Designing an antibody against a NifU C-terminal domain protein

The starting design is an antibody Fv whose heavy chain loops hold a short helix, a loop and the tail of the target, while its light chain lies along a neighbouring, partly acidic helix. The target is the NIF system FeS cluster assembly NifU C-terminal domain-containing protein from the Patescibacteria group. All structures and outcomes here are computed, and none has been measured.

Target sequence: MDQYQLTLKEVTDMFESCGCNANVSTPSSSQVVLTIQGPVSICPSSIFEEHVERAKELMQVAYPNISFHVEVVETEL

Starting design: VH: QVQLQQPGAELVKPGASVKLSCKASGYTFVYFGMHWVKQRPGHGLEWIGEIIAYTGYINYNEKIQKKATLTADKSSSTAFMQLSSLTSEDSAVYYCARAKSPYGFDVWGAGTTVTVSS VL: DILLTQSPAILSVSPGERVSFSCRASQSVRKLLHWYQQRTNGSPRLLIKYATTLESGIPSRFSGSGSGTDFTLSINSVESEDIANYYCQQDYSTTPTFGSGTKLEIK

Structure prediction before any mutation:
């Protein structure tokens, strides 16, 4: 598993503890979007925000100099 | 519609315990944190703790005297807070509130007024 | 604990005026800052979530701004039904805290 795929696995594993799926997309050459989908409120706000910030840090290594955005889609399991 | 139902009042004696209930309806109880907030006249709003029934996560305010024990009954969609060793300083309105991460407390109960008197 | 300082303690304005409520955090809470209204004998009601997002069902005269440590709640034209206490609250830390509140009065 290459370093990019290990990074994606770490990001997805963080949100899996909240019952959520995390997907990375590049809607343009200048943007990376992390979409988090699931029962987001299973995690306390502070823990969820910590995961978002950690994901942002990891993705900025993979996508330097690109704007990074997070979308949250609350759904039930 | 999302609702949190609390009994209106509890009258208790000093040194006793009381178990306050918060019955949830209109949503999947286990997927959201339930928080408890104390409001005394002149002291503002004070966070007591939270419980998330799905994960079993419980977190208490470590800056105040430990008075509360939080539990939840998944089958009845009810959160409980037991307050022990009551004194007059525990006389307050106690709210339950649903947290919708990361967006704060979007639904509140009407509150239970606890009066501790001899 | 993260201290939230609200100022002033009391705002007194005429109907139709614009009013702003200040909340300052003792350390950055990013955007994890929420605003509540509490009318006399009522429960708190969420107005603004995640610093700037209007809660569903709240009148559009309410708005929020800020991030980090300095936050503002605004009412662009005050109505008599807005008489209440207003609280900010953070849940960035594992111990949520509330500001001491600002009371809105109508002259």
């Amino acid at each position: 598993m290459d370093q990019y795929q290990l990074t994606l696995k770490e990001v997805t594993d963080m949100f899996e503890s909240c019952g959520c799926n995390a997907n990375v997309s590049t809607p343009s050459s200048s943007q990376v979007v992390l979409t988090i989908q699931g029962p987001v409120s299973i995690c306390p706000s502070s823990i969820f925000e910590e995961h978002v910030e950690r994901a942002k840090e990891l993705m900025q290594v993979a996508y330097p100099n690109i704007s990074f955005h997070v979308e949250v889609v609350e759904t039930e399991l | 519609q999302v609702q949190l139902q609390q009994p209106g009042a509890e009258l208790v004696k000093p040194g006793a315990s009381v178990k306050l209930s918060c019955k949830a309806s209109g949503y999947t109880f286990v997927y959201f944190g339930m928080h408890w907030v104390k409001q005394r006249p002149g002291h503002g709003l004070e966070w007591i703790g939270e419980i998330i029934a799905y994960t079993g996560y419980i977190n208490y305010n470590e800056k105040i005297q430990k008075k509360a024990t939080l539990t939840a009954d998944k089958s009845s969609s009810t959160a409980f807070m037991q307050l022990s060793s009551l004194t007059s300083e525990d006389s307050a309105v106690y709210y339950c509130a649903r947290a919708k991460s990361p967006y704060g407390f979007d639904v509140w109960g009407a509150g239970t007024t606890v009066t501790v008197s001899s | 604990d993260i201290l939230l300082t609200q100022s002033p303690a009391i705002l007194s304005v005429s109907p139709g005026e614009r009013v702003s409520f200040s909340c300052r955090a003792s350390q950055s809470v990013r955007k994890l800052l929420h605003w509540y209204q509490q009318r006399t004998n009522g429960s708190p009601r969420l107005l603004i979530k995640y610093a700037t997002t209007l809660e569903s069902g709240i009148p559009s005269r309410f708005s929020g701004s800020g991030s980090g440590t300095d936050f503002t709640l605004s009412i662009n034209s005050v109505e008599s039904e807005d008489i209440a206490n207003y609280y900010c609250q953070q849940d960035y830390s594992t111990t949520p805290t509330f500001g001491s509140g600002t009371k809105l009065e109508i002259k």

Numbering is sequential along each chain. Antibody residues are marked heavy or light, and the rest belong to the target.

In CDR-H1, heavy T28 hydrogen bonds to target E76, heavy Y31 lies across P39, I42, E76 and L77, and heavy F32 meets S41. Heavy I52, Y54 and Y57 in CDR-H2 cover target I42 and P44. In CDR-H3, heavy K100 reaches target E74, heavy S101 hydrogen bonds to S41, C43 and S45, and heavy P102 rests on F48. Light R30 forms a salt bridge with target E53, light L32 touches E49, and light D91 hydrogen bonds to S45 and S46.

Each mutant is made from the working design, the best so far, and its edits are carried forward only if it improves on that design.

1. What is the net effect of heavy K100N/light L32A on binding? A large predicted loss. The mutant has no reliable pose. Heavy K100 met target E74 and light L32 met E49, so the shorter replacements may fall short of these glutamates.

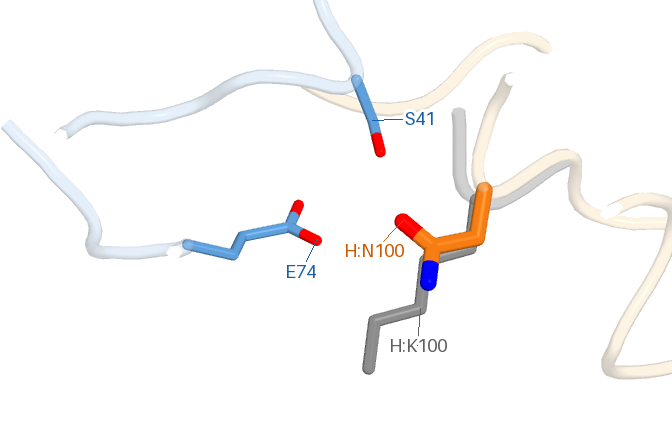
Heavy K100N, overlaid on the earlier pose, near target S41 and E74, with the old side chain gray, the new one orange and the target blue. Only one of the repeated predictions is pictured each time, with dashes for its possible hydrogen bonds; the description keeps to bonds found in a majority of the models.

2. Is heavy S101T/light T94D a weaker or stronger partner for the target? Stronger, the prediction says, and it becomes the working design. Heavy T101 keeps the hydrogen bonds to target S41 and C43, gives up those to S45, and gains contact with V40 and F48. Threonine's extra methyl plausibly suits this hydrophobic spot. Light position 94 in CDR-L3 only grazes target S46 either way, so threonine is the likelier contributor, though it is not tested alone.

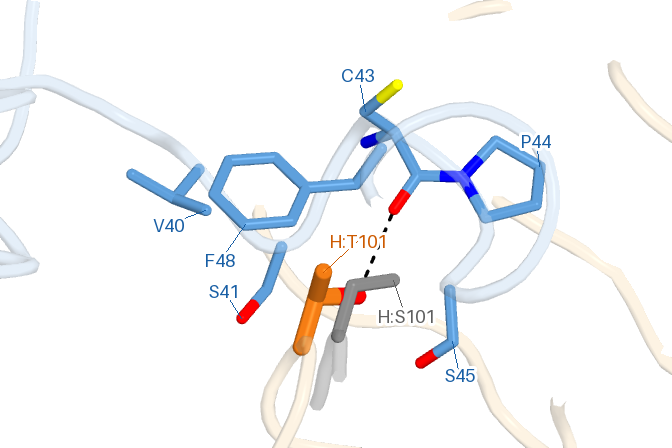
Heavy S101T among target V40, S41, C43, S45 and F48.

3. Would you agree that heavy Y31R/Y103F is a better binder? No, it is predicted to bind worse. Heavy R31 makes a salt bridge with target E74 and backbone hydrogen bonds with I42 and T75, but loses the tyrosine's packing against I42 and L77. Heavy F103 in CDR-H3 sits closer to target V72, while heavy T28 loses packing with E76. The new contacts apparently do not repay the losses.

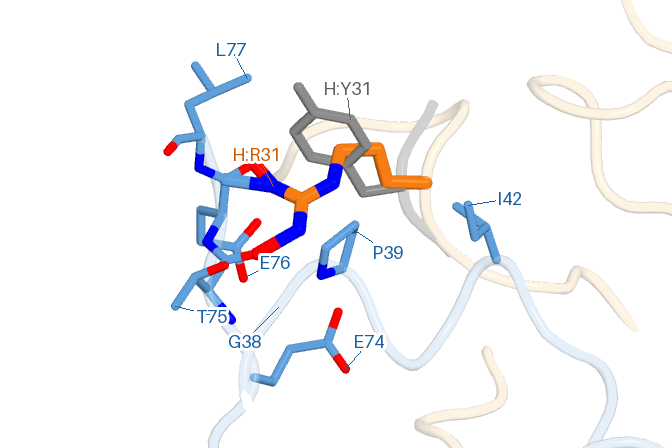
Heavy Y31R with target P39, I42, E74, T75, E76 and L77.

4. How does binding change with heavy P102A/light L32A? A net loss is predicted. The antibody takes a different pose, with heavy A102 brushing target I42 instead of resting on F48, and light A32 making no lasting contact in place of E49. The original side chains may help to set the orientation.

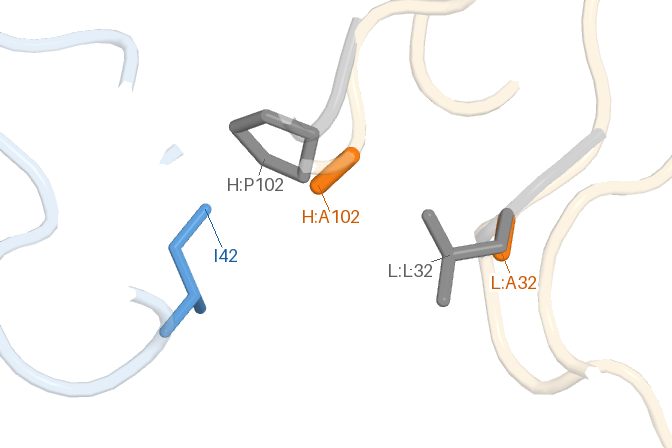
Heavy P102A/light L32A and target I42, with the old binder overlaid on the new pose.

5. Does heavy F32V/light L32F weaken or strengthen binding? It weakens it greatly in the prediction, leaving no trustworthy pose. Valine may be too small to span target S41 and E74 as heavy F32 does, or a rigid ring at light position 32 may fit poorly beside E49.

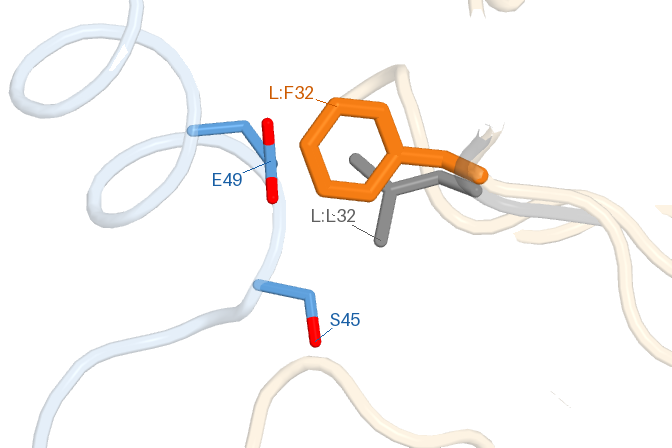
Light L32F, overlaid on the earlier pose, near target S45 and E49.

6. Is it fair to call heavy T28F/light Y92K a better binder? No, its predicted binding is worse. Heavy F28 reaches target L77 but has no hydroxyl to hydrogen bond with E76, and heavy Y31 also loses contact with E76. Light position 92 in CDR-L3 only skims target S46 before and after, so the weakened hold on E76 is the likelier cause.

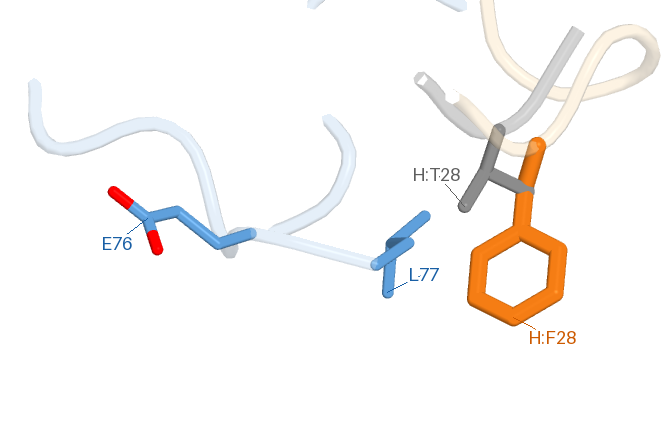
Heavy T28F beside target E76 and L77.

7. What is the net effect of heavy Y54T/light R30D? A large loss in predicted binding. No convincing pose emerges. Heavy position 54 loses the ring that covered target I42, and light position 30 swaps its salt bridge with E53 for a negative charge that the acidic helix would probably repel.

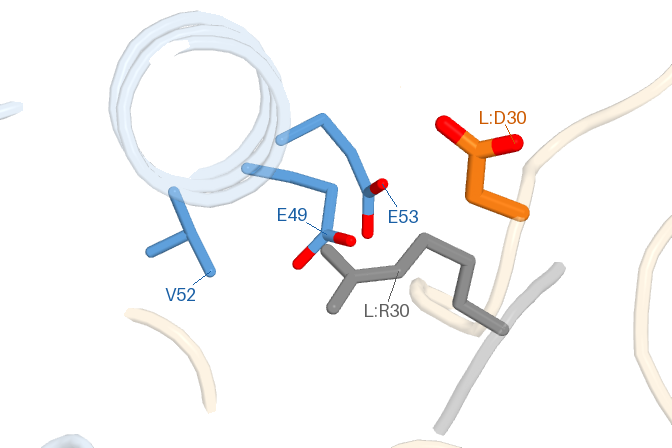
Light R30D near target E49, V52 and E53.

8. Is heavy T101L/Y103S a weaker or stronger partner? Far weaker, by prediction, with no dependable pose. Leucine is bulkier than heavy T101 and lacks its hydroxyl, so it may not suit the site at target V40, S41, C43 and F48. Heavy Y103 only brushed target V72, but its ring could also support the loop.

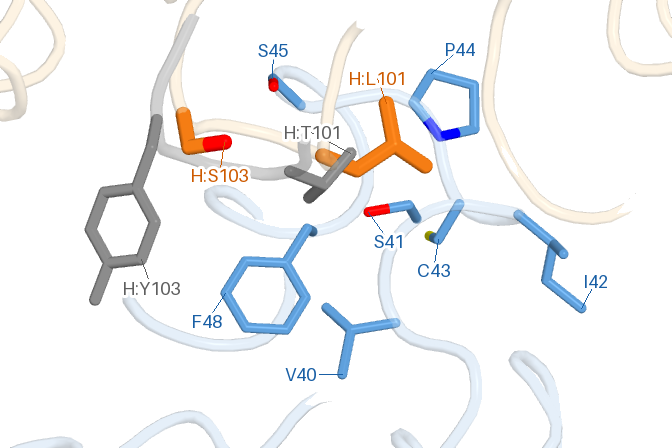
Heavy T101L/Y103S, overlaid on the earlier pose, with target V40 to S45 and F48.

9. Would you agree that heavy F32R/light R30T improves binding? No, it is predicted to be far worse. The complex cannot be placed with confidence. Arginine might seem a match for target E74, but it replaces the ring lying against S41 and E74, while light T30 cannot keep the salt bridge with E53.

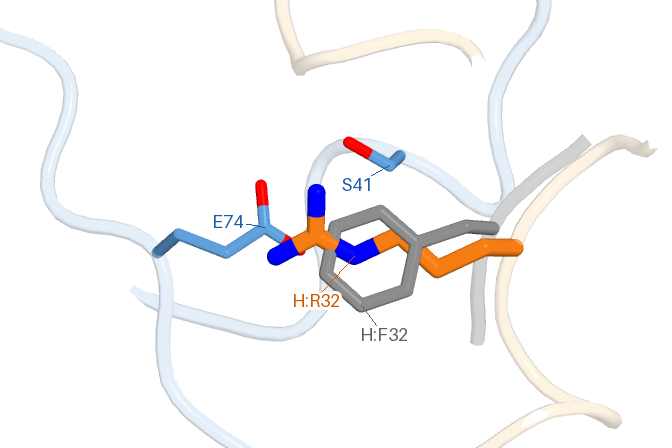
Heavy F32R, overlaid on the earlier pose, near target S41 and E74.

10. What does heavy T28N/P102S do to binding? It brings a large predicted loss, and the pose becomes uncertain. Asparagine may not reproduce threonine's hydrogen bond to target E76. Serine gives up proline's nonpolar contact with target F48 and probably loosens CDR-H3.

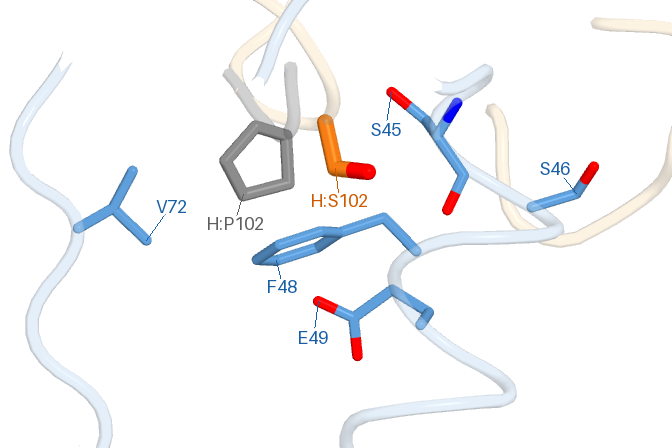
Heavy P102S, overlaid on the earlier pose, near target S45, F48, E49 and V72.

11. Does heavy Y57M/K100Q bind more weakly or more strongly? More weakly, the prediction suggests. Heavy M57 still meets target P44, and heavy Q100 grazes S41 and E74 as lysine did. Nearby, however, heavy Y31 loses target I42 and heavy I52 loses P44. A looser grip on that patch, or the missing positive charge near E74, could explain the drop.

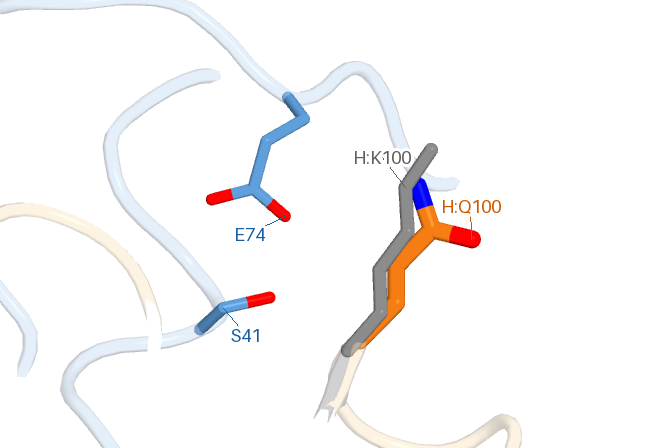
Heavy K100Q near target S41 and E74.

12. Is it fair to say heavy Y31S/light L54S binds better? Yes, it is predicted to, and it becomes the working design. Heavy S31 gives up tyrosine's contact with target P39 and I42 but hydrogen bonds to the backbone of L77. Heavy T28 adds a backbone hydrogen bond to target E76, and heavy F32 now touches E76 too, although light Y50 loses a hydrogen bond to E49. The small serine may let CDR-H1 close on the target's tail. Light position 54 in CDR-L2 has no lasting contact either way, so its share is unknown.

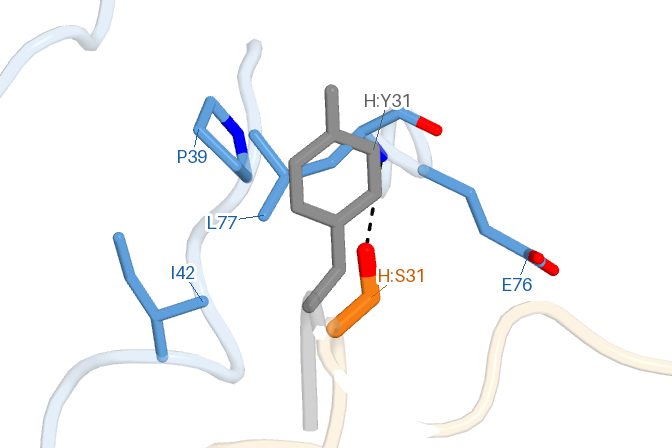
Heavy Y31S with target P39, I42, E76 and L77.

13. What is the net effect of light R30Q/Y92K? Essentially none is predicted, so the working design stays. Light Q30 still touches target E49 and E53, losing arginine's salt bridges to them but also its unfavorable closeness to K56. Light K92 keeps tyrosine's contact with target E49 and drops its hydrogen bond to E53. Lysine may replace the positive charge that arginine supplied.

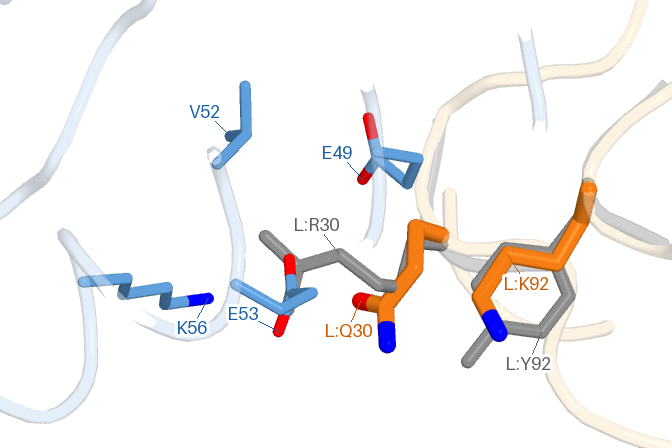
Light R30Q/Y92K with target E49, V52, E53 and K56.

14. Is light L32M/Y92K a weaker or stronger partner? Stronger, by prediction, and it is the new working design. Light M32 meets target S45 and E49 as leucine did, and light K92 again keeps E49 and lets go of E53. Light R30 withdraws from target E53 and K56 but retains its salt bridge with E49, while light Y50 gains V70 and heavy K100 gains E74. Flexible methionine and extra positive charge may both suit this acidic surface, but neither edit is tested alone.

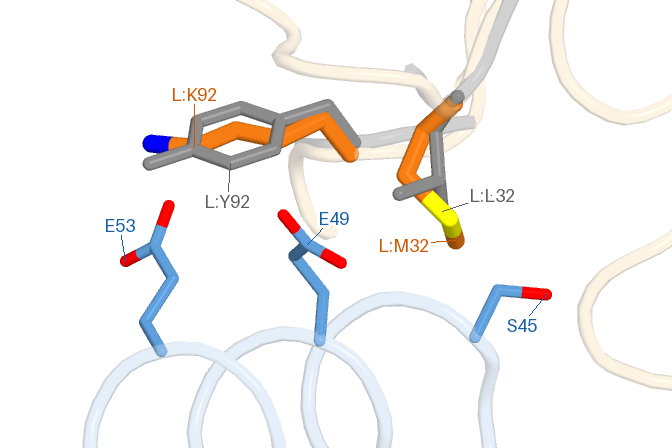
Light L32M/Y92K with target S45, E49 and E53.

15. Would you agree that heavy P102R/light L33F is a better binder? No, predicted binding is far worse, and no credible pose remains. A long, charged arginine seems ill suited to target F48 and V72, where proline rested. Light L33 in CDR-L1 made no lasting contact, so any harm there is probably indirect.

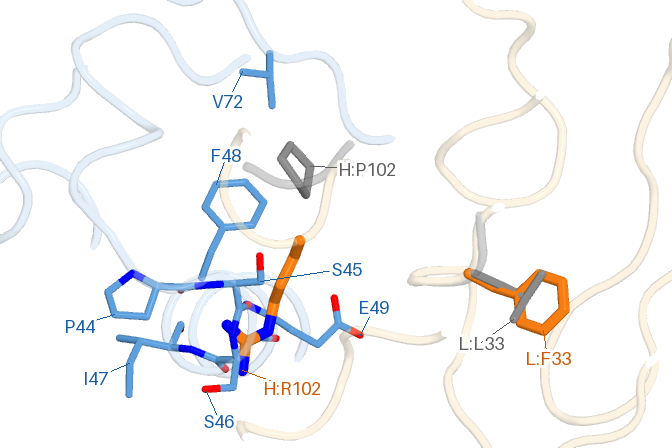
Heavy P102R/light L33F, overlaid on the earlier pose, near target S45, F48, E49 and V72.

16. How does heavy S31Y/T101P change binding? A large loss is predicted, with no reliable pose. Reverting heavy S31 removes the serine that bonded to target L77, but earlier designs tolerated tyrosine there. Proline is the stronger suspect, since it lacks the hydroxyl and backbone NH that heavy T101 can offer to target C43 and S41.

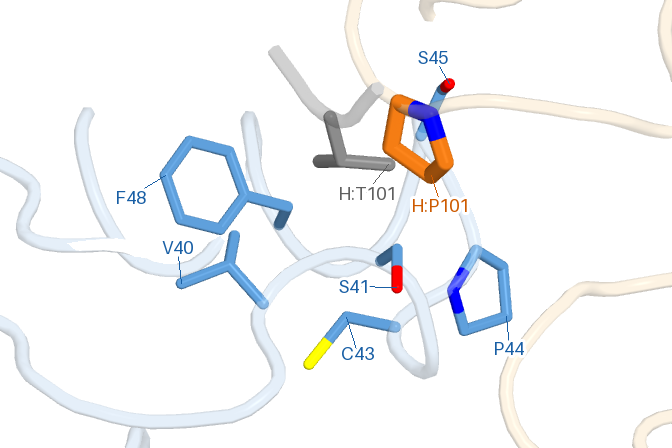
Heavy T101P among target V40, S41, C43 and F48.

17. Does heavy A99V/P102S weaken or strengthen binding? It weakens it sharply in the prediction, and the pose is again uncertain. Heavy A99 in CDR-H3 only skimmed target S41, and valine may crowd the loop. Serine gives up proline's fit against target F48 and V72, and every mutant replacing this proline fares worse, though always alongside another edit.

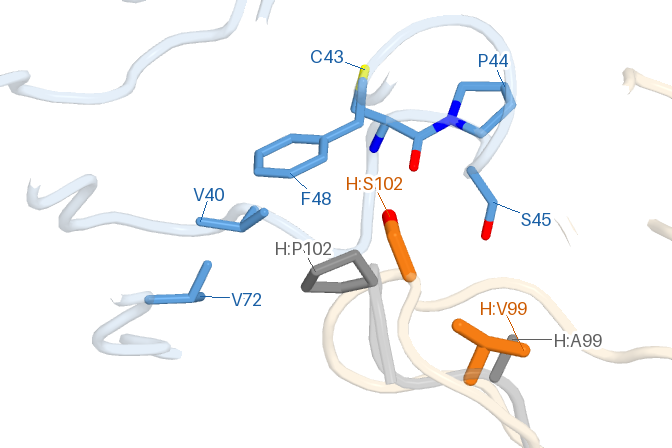
Heavy A99V/P102S, overlaid on the earlier pose, near target V40, S45, F48 and V72.

The best design overall is mutant 14, which carries heavy Y31S/S101T and light L32M/L54S/Y92K/T94D. Its interface is modelled with confidence, and it is predicted to bind far better than the start.

Final design: VH: QVQLQQPGAELVKPGASVKLSCKASGYTFVSFGMHWVKQRPGHGLEWIGEIIAYTGYINYNEKIQKKATLTADKSSSTAFMQLSSLTSEDSAVYYCARAKTPYGFDVWGAGTTVTVSS VL: DILLTQSPAILSVSPGERVSFSCRASQSVRKMLHWYQQRTNGSPRLLIKYATTSESGIPSRFSGSGSGTDFTLSINSVESEDIANYYCQQDKSDTPTFGSGTKLEIK

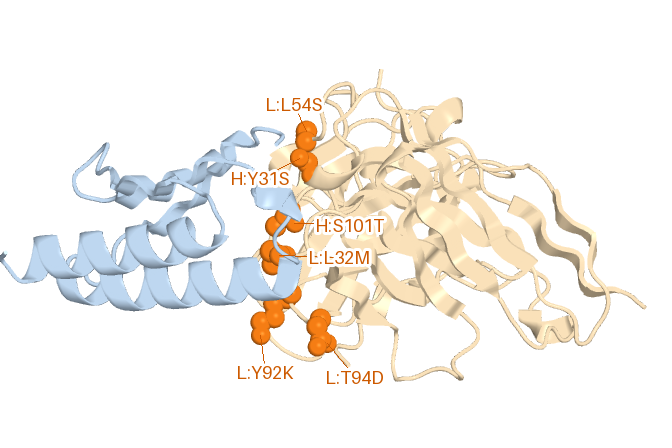
The whole final complex, with the target pale blue, the binder pale orange and the changed side chains as orange spheres.

What does this target want from a binder? Since the edits come in pairs, preferences at single positions are inferences. At the centre, the predictions favor threonine at heavy 101, hydrogen bonding to target S41 and C43 while touching V40 and F48, and proline at heavy 102 against F48 and V72. At the target's tail they favor small hydroxyl side chains, heavy T28 for E76 and heavy S31 for L77, with the ring of heavy F32 alongside and heavy K100 near E74. Heavy I52, Y54 and Y57 give target I42 and P44 a hydrophobic and aromatic cover.

Along the acidic helix, the predictions favor flexible methionine at light 32 and positive side chains at light 30 and 92 near target E49, with light D91 bonding to S45. They argue against replacing heavy P102 or F32, putting leucine or proline at heavy 101, using alanine or a ring at light 32, and placing a negative charge at light 30.